# Sequential substitutions in a 63-residue minibinder against a thioredoxin family protein

Target, a thioredoxin family protein from Hydrogenimonas: MRGIIAAVMMLCSLLEASTIRWYGTFDAALEASRSSGKPMFVVLVERGCGECRQLFVSALRRERIVRLVNGKTIPVIVTKENEDYPIELLYTLEYPAIFLLSPREVLLKPPVTGAVDAALLEEKIFDEL

Starting design of the binder: QEKEEVKKILKEYPQISTDDFDLLVDFAYVKQKLAKAAKKGSGKAKSLLKRLKRILRRIERKQ

Computed backbone of the complex, before any changes:
């Protein structure tokens, strides 16, 4: 059972899973990014944030967005309250904030913040991926 | 015993997938706190481990 949840999630991605497979810590995502060569899709949230919830139940549920995130990136969710991410690199005044970072922690695109829909993600984050 | 269990659970669940936003955020928050507490040897690791186990069980039941 202990590895079944992870294995099932991997199998679901092969069958076009309906949800993103999130890393929960920046360091784990960075390690995975370096191993795979894929950029990190970092979603920085503030707890109790209505626009953060809206992002997750709308744009990040779209089949095309799920395919792009799971297939081309290492997705990670980080919280402002933990401050266990590169604060100076991932600086923002608005939440949610989305950052696309290379395996070397270089910001590849301008951050996208606030009210984020699927079209904005495709245009600003996934363009040229 | 508890230190070994913390190491095991942090390695065993590197990723999760759920449609429950609150559980996802709780997972990220608690997992990061647990990883930090384990590095520092903080006494909070025991309670954080219990919270993470509850979160993981709830995610599993919703799958």
């Amino acid at each position: 059972m202990r590895g079944i949840i992870a294995a099932v999630m991997m199998l679901c991605s092969l069958l076009e899973a309906s949800t993103i497979r999130w890393y929960g810590t920046f360091d784990a995502a960075l390690e995975a990014s370096r191993s795979s060569g894929k950029p990190m899709f970092v979603v920085l949230v503030e707890r109790g944030c209505g626009e953060c919830r809206q992002l997750f139940v709308s744009a990040l549920r779209r089949e095309r967005i799920v395919r792009l995130v799971n297939g081309k990136t290492i997705p990670v969710i980080v919280t402002k309250e933990n401050e266990d991410y590169p604060i100076e690199l991932l600086y923002t005044l608005e939440y949610p904030a989305i950052f696309l970072l290379s395996p070397r922690e270089v910001l590849l695109k301008p951050p996208v913040t606030g009210a984020v829909d699927a079209a904005l993600l495709e245009e600003k984050i996934f363009d040229e991926l | 015993q508890e230190k070994e269990e913390v190491k095991k659970i942090l390695k065993e669940y590197p990723q999760i997938s759920t449609d429950d936003f609150d559980l996802l955020v709780d997972f990220a928050y608690v997992k990061q706190k647990l990883a930090k507490a384990a590095k520092k040897g903080s006494g909070k690791a025991k309670s954080l481990l219990k919270r993470l186990k509850r979160i993981l069980r709830r995610i599993e039941r919703k799958q």

All structures and binding outcomes described here are computed by a model; none has been measured.

Candidate 1. The first substitution is glutamate 60 to isoleucine, in the binder's third helix near its C-terminal end. In the starting design, which serves as the first reference, Glu60 lies against Ile5 of the target. Predicted binding is improved, and the candidate becomes the reference. Ile60 has no steady contact with the target in the new model, so the contacts do not explain the gain. Replacing a charged side chain beside a hydrophobic residue may remove a mismatch, but this is only an inference.

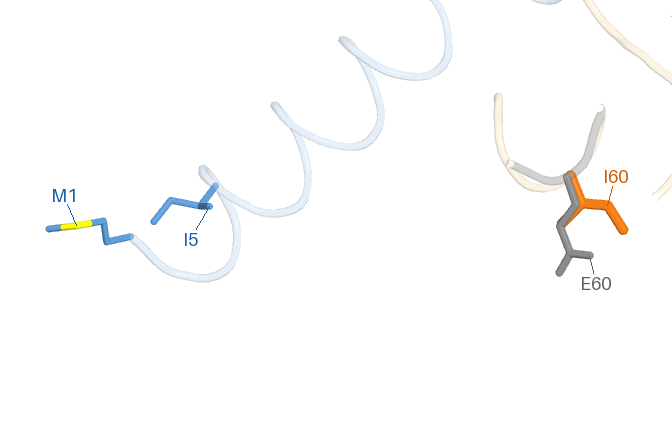
Close-up of glutamate 60 to isoleucine, with the old side chain in gray, the new one in orange and target residues Met1 and Ile5 in blue. The close-ups each come from a single predicted structure, whose polar contacts are dashed; a bond that most other predictions lack is treated as absent in the text.

Candidate 2. Two substitutions in the second helix are made together: alanine 28 to serine and alanine 35 to phenylalanine. In the reference, Ala28 sits against target Ile77, while Ala35 makes only slight contact with target Thr25. Predicted binding is strongly reduced, and the reference is retained. The model no longer places the binder reliably, so no new contacts can be read. Serine puts a polar group beside Ile77 and phenylalanine adds considerable bulk; either could be at fault, and this candidate cannot separate them.

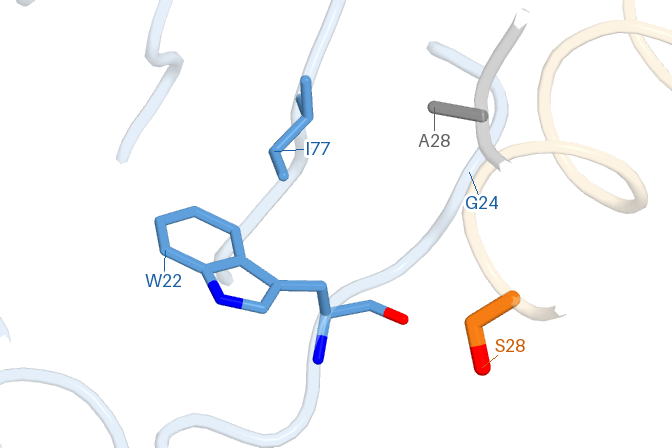
Close-up of alanine 28 to serine, laid onto the earlier design's pose, with target residues Trp22, Gly24 and Ile77.

Candidate 3. Valine 25 to alanine shortens a hydrophobic side chain in the second helix. Val25 has no steady contact with the target in the reference. This candidate nevertheless ranks far worse and is not carried forward. Its binding pose is not predicted with confidence, which leaves no contacts to compare, and those of the reference offer no explanation for so large a loss.

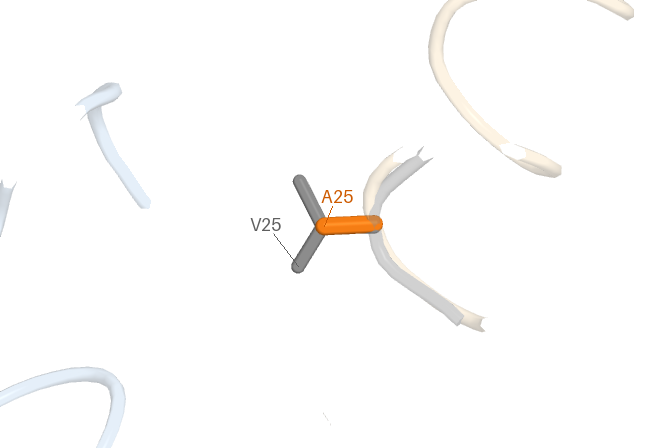
Close-up of valine 25 to alanine, where no target residue is close enough to be drawn.

Candidate 4. Phenylalanine 21 to tyrosine changes a residue near the start of the second helix. Phe21 packs against Cys52, Arg53 and Phe56, all in one helix of the target. The substitution is expected to enhance affinity, and it is carried into the reference. Tyr21 keeps all three neighbors. The aromatic ring is therefore conserved while a polar hydroxyl is added, which may suit a site that combines Phe56 with charged Arg53; the contacts themselves do not show the source of the gain.

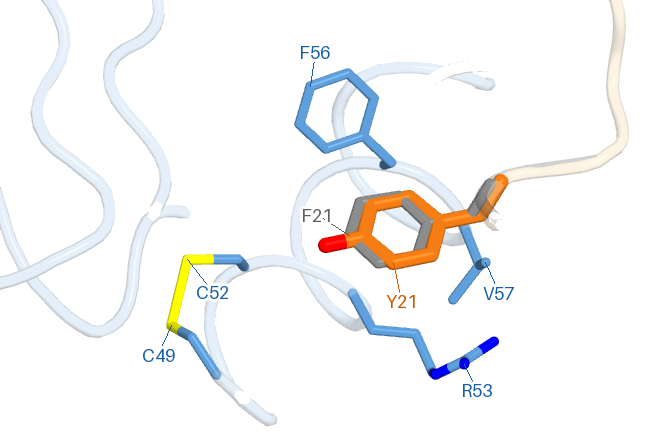
Close-up of phenylalanine 21 to tyrosine, with target residues Cys49, Cys52, Arg53, Phe56 and Val57.

Candidate 5. Two neighboring loop residues change together: serine 17 to lysine and threonine 18 to isoleucine. In the reference, the Ser17 side chain hydrogen-bonds to Thr19 of the target and to the backbone of target residues Thr19 and Ile20, and it also rests on Arg21. Thr18 makes little contact, and only with Thr19. Affinity is expected to fall sharply, so the reference does not change. No dependable pose is predicted. Lysine would bring positive charge close to Arg21, a plausible source of trouble, but the contribution of Ile18 is not isolated.

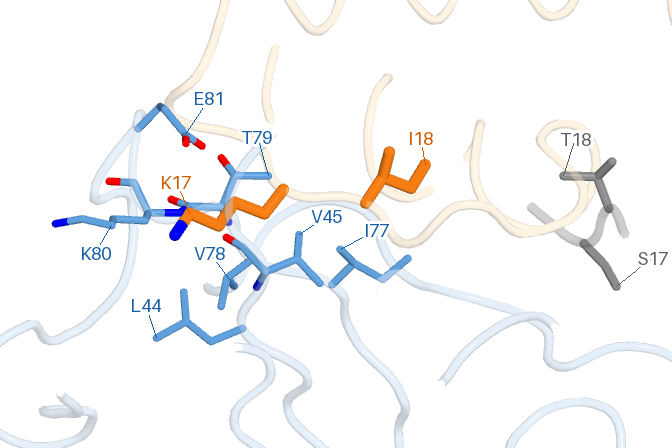
Close-up of serine 17 to lysine and threonine 18 to isoleucine, laid onto the earlier design's pose, with target residues Leu44, Val45, Ile77, Val78, Thr79, Lys80 and Glu81.

Candidate 6. This candidate combines proline 14 to glutamate, in the loop before the second helix, with lysine 31 to leucine, within that helix. Pro14 only grazes target residues Trp22, Tyr23 and Gly24, whereas Lys31 packs against Gly24 and Thr25. The pair ranks better than the reference and replaces it. Glu14 now packs on Tyr23 and forms a backbone-to-backbone hydrogen bond with Gly24, while Leu31 keeps both of its neighbors. Contacts of Gln15 with Arg21 and of Ala28 with Ile77 are lost. The added hydrogen bond may help, but the two substitutions are not tested apart.

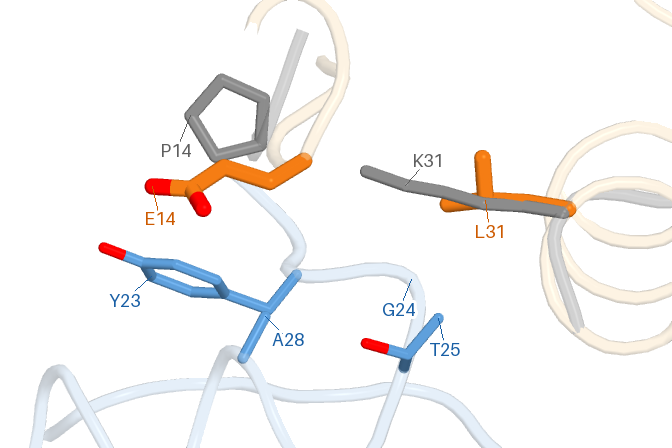
Close-up of proline 14 to glutamate and lysine 31 to leucine, with target residues Tyr23, Gly24, Thr25 and Ala28.

Candidate 7. Phenylalanine 27 to tyrosine is a second exchange of one aromatic residue for another in the second helix. Phe27 has no steady contact with the target in the current reference. Predicted binding is improved, and tyrosine is kept at this position. Tyr27 packs against Gly24 in the target loop, and Ala28 regains its contact with target Ile77. The extra contact at Gly24, made by a ring that now also carries a polar group, is a reasonable explanation.

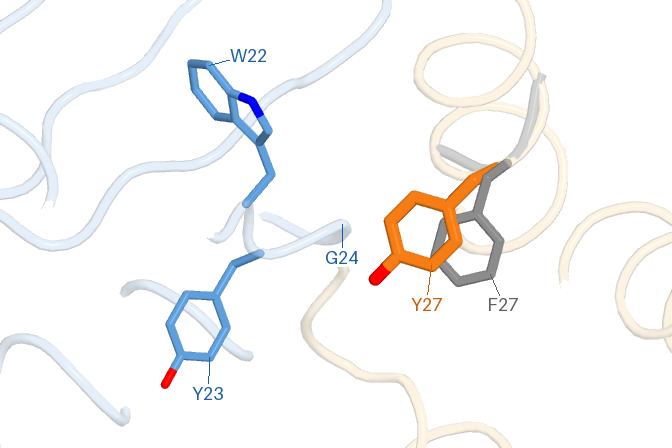
Close-up of phenylalanine 27 to tyrosine, with target residues Trp22, Tyr23 and Gly24.

Candidate 8. Valine 25 to alanine is tried again, now in the updated reference, where Val25 packs against target Arg47. Predicted binding is unchanged this time, and the reference keeps its valine. Ala25 makes only light contact with Arg47 and Ile77, and Gln32 loses a hydrogen bond to Thr79 and its packing on Asp84. The smaller hydrophobic side chain thus appears tolerable in this background, although the contacts do not reveal why the earlier background responds so differently.

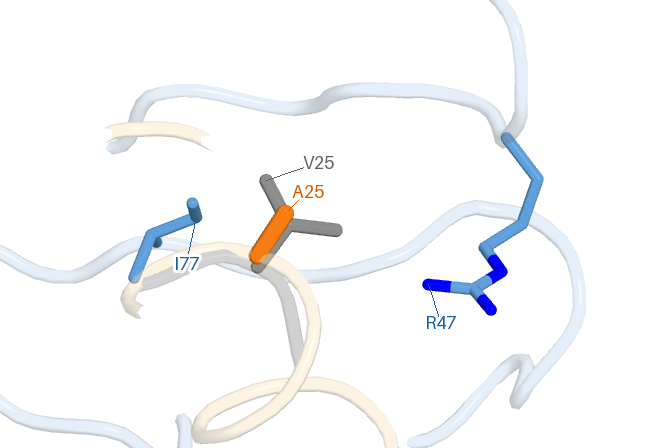
Close-up of valine 25 to alanine in the updated design, with target residues Arg47 and Ile77.

Candidate 9. Serine 17 to threonine revisits the loop with a smaller change. The Ser17 side chain hydrogen-bonds to target Thr19 and to the backbone of Ile20, and it packs on Arg21. The candidate ranks level with the reference, which stays in place. Thr17 reproduces every one of these contacts. Both side chains carry a hydroxyl group, which probably accounts for the equivalence.

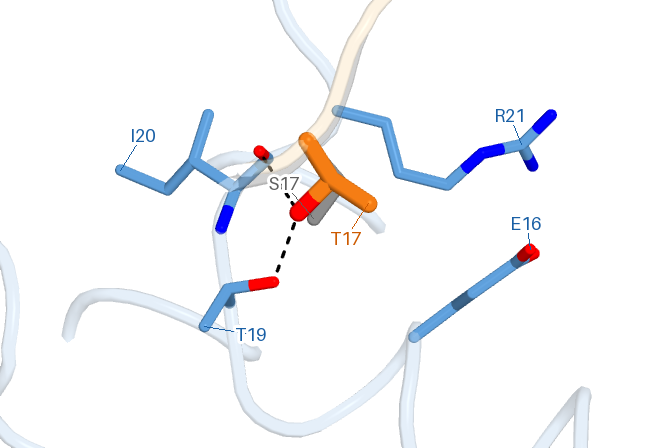
Close-up of serine 17 to threonine, with target residues Glu16, Thr19, Ile20 and Arg21.

Candidate 10. Aspartate 19 to glutamine removes a negative charge from the loop just before the second helix. The backbone of Asp19 hydrogen-bonds to Arg61 of the target. A severe reduction in predicted binding follows, and aspartate remains in the reference. The model gives no trustworthy pose for Gln19. Since glutamine is neutral, the likely cause is the loss of negative charge near positively charged Arg61.

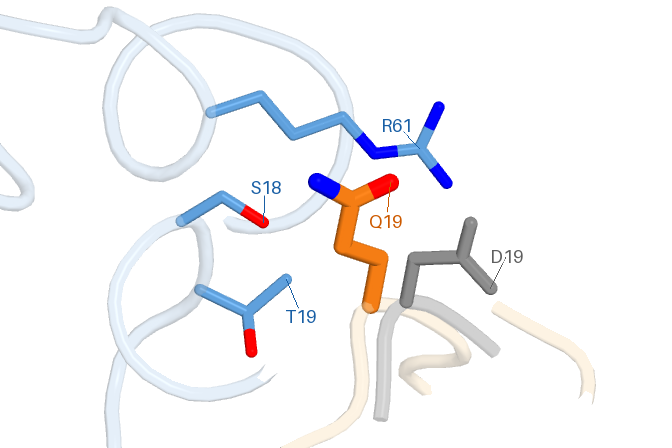
Close-up of aspartate 19 to glutamine, with target residues Ser18, Thr19 and Arg61.

Candidate 11. Isoleucine 16 to valine trims a hydrophobic loop residue slightly. Ile16 is held to target Trp22 by a hydrogen bond between the two backbones. Predicted binding is unchanged, and the reference keeps isoleucine. Val16 forms the same bond, as might be expected when the interaction does not depend on the side chain.

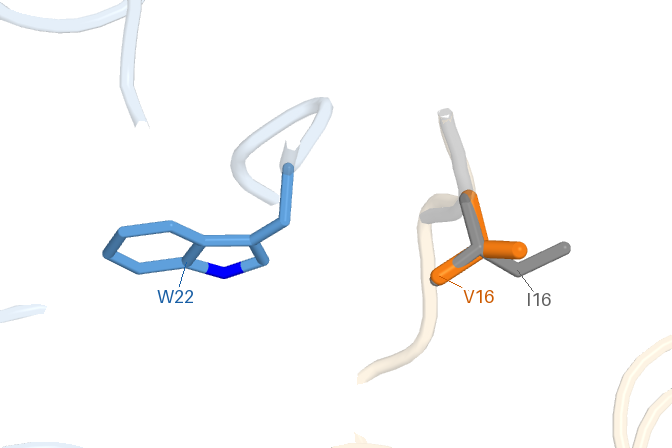
Close-up of isoleucine 16 to valine, with target residue Trp22.

Candidate 12. Aspartate 19 to lysine goes further than glutamine by reversing the charge. The residue replaced is again the one whose backbone hydrogen-bonds to target Arg61. The candidate ranks far worse and is set aside. Lys19 retains that backbone bond and even packs on Thr19 and Arg61, yet Tyr29 loses its contact with Arg47, and Gln32 loses its hydrogen bonds to the side chain and backbone of Thr79. Placing lysine beside Arg61 brings like charges together, which fits the loss also seen with neutral glutamine.

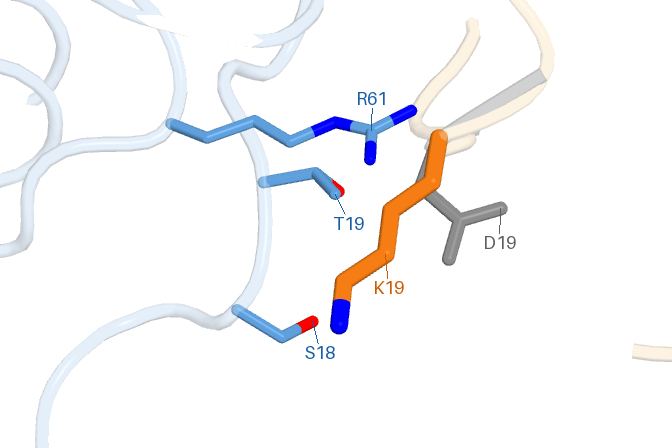
Close-up of aspartate 19 to lysine, with target residues Ser18, Thr19 and Arg61.

Candidate 13. Aspartate 22 to serine replaces an acidic residue near the start of the second helix. Asp22 forms a salt bridge with Arg53 of the target. Affinity is expected to drop steeply, and the reference stands. No settled pose emerges for the Ser22 variant. Serine is polar but uncharged and cannot replace the salt bridge, which is the probable reason.

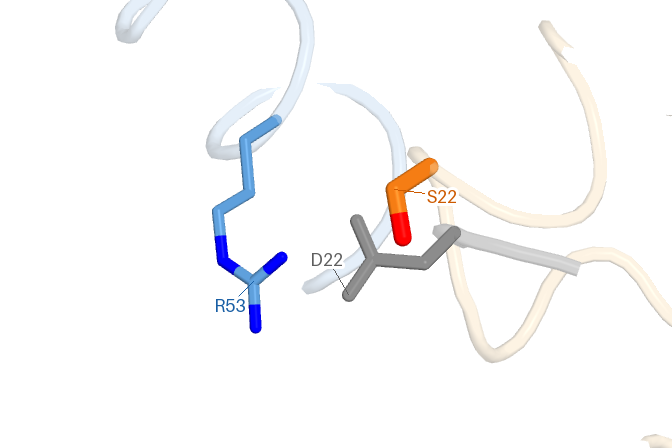
Close-up of aspartate 22 to serine, with target residue Arg53.

Candidate 14. Glutamine 32 to isoleucine exchanges a polar residue in the second helix for a hydrophobic one. The Gln32 side chain hydrogen-bonds to the backbone of target residues Gly24, Ile77 and Thr79 and to the side chains of Thr79 and Asn82; it also packs on Thr25, Asn82 and Asp84. Predicted binding is greatly reduced, so glutamine stays. Ile32 touches only Asn82 and Asp84, the pose shifts, and contacts made by Ser17, Ala28 and Tyr29 are lost. Isoleucine's side chain cannot form hydrogen bonds, a likely cause of the decline.

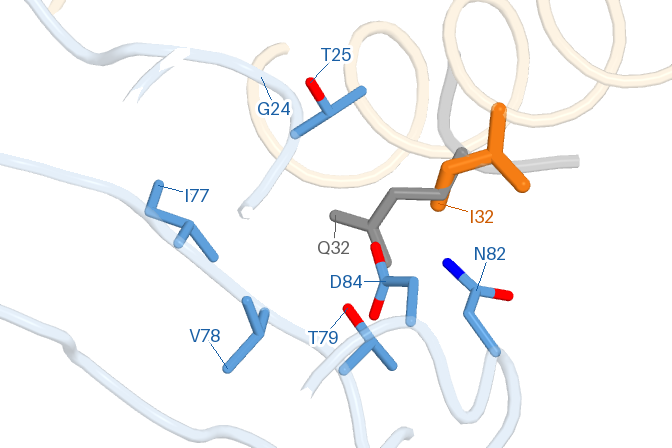
Close-up of glutamine 32 to isoleucine, with target residues Gly24, Thr25, Ile77, Val78, Thr79, Asn82 and Asp84.

Candidate 15. Alanine 28 to leucine enlarges the small residue that packs on target Ile77. The result is a much worse rank, and alanine is retained. Leu28 packs on both Gly24 and Ile77, and Lys11 and Gln15 gain contacts elsewhere, but Tyr27 loses Gly24 and Gln32 loses its hydrogen bonds to Thr79. The larger side chain probably crowds this spot and disturbs its neighbors.

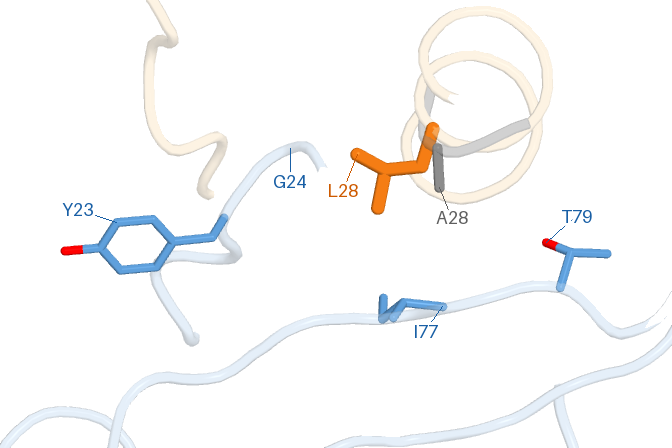
Close-up of alanine 28 to leucine, with target residues Tyr23, Gly24, Ile77 and Thr79.

Candidate 16. Lysine 39 to methionine removes a positive charge from the second helix. Lys39 forms a salt bridge with Asp27 of the target. This candidate, too, is predicted to bind far less well, and the reference is unchanged. Met39 has no steady contact with the target. Gln15 gains contacts with Arg21, while hydrogen bonds made by Glu14, Ser17 and Gln32 disappear. Loss of the salt bridge is the simplest explanation, since methionine carries no charge.

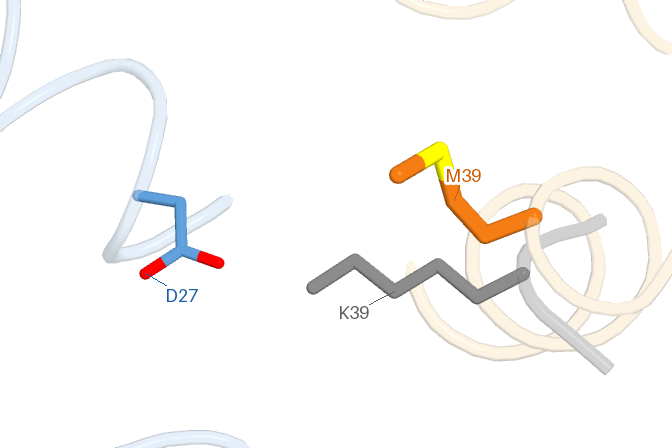
Close-up of lysine 39 to methionine, with target residue Asp27.

The best design overall is the reference established by candidate 7. It carries Glu14, Tyr21, Tyr27, Leu31 and Ile60, and it ranks far better than the starting design in predicted binding.

Final design: QEKEEVKKILKEYEQISTDDYDLLVDYAYVLQKLAKAAKKGSGKAKSLLKRLKRILRRIIRKQ

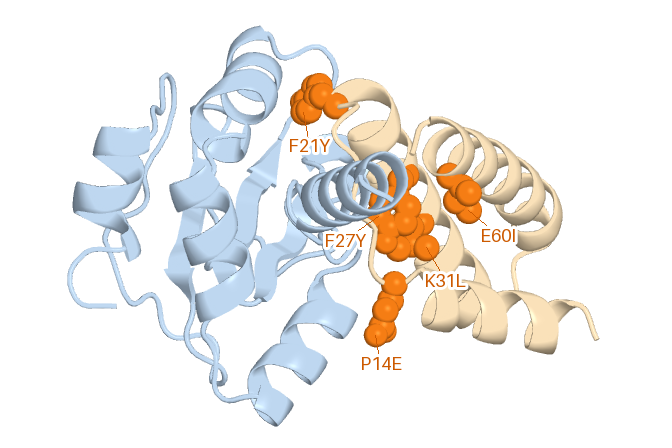
The whole final complex, with the target in pale blue, the binder in pale orange and the side chains that differ from the start as orange spheres.

Taken together, the predictions favor a binder whose second helix and preceding loop carry the interface. Charge matters at three tested positions: acidic residues at 19 and 22, near target Arg61 and Arg53, and a basic residue at 39, opposite Asp27. Neutral replacements are unfavorable at all three, as is lysine at 19. Asp26 also forms a salt bridge, with Arg47, but is untested.

Position 32 calls for a polar side chain able to hydrogen-bond around Gly24, Ile77, Thr79 and Asn82. Position 17 accepts serine or threonine, both with a small hydroxyl-bearing side chain; lysine there fails only in company with a change at 18, so its own effect stays uncertain. Position 16 accepts isoleucine or valine.

Tyrosine is favored over phenylalanine at 21 and 27. Position 28 is best left as alanine: leucine is unfavorable, and serine fails alongside a second substitution. Glutamate at 14 and leucine at 31 are favored as a pair, with their separate shares unknown. Alanine at 25 is harmful in one background and neutral in another, so valine is the safer choice. Isoleucine at 60 is favored over glutamate for reasons the contacts do not show.

What to avoid, on these predictions, is neutralizing the charged partners, placing positive charge beside Arg61, replacing Gln32 with a hydrophobic residue, and adding bulk at position 28.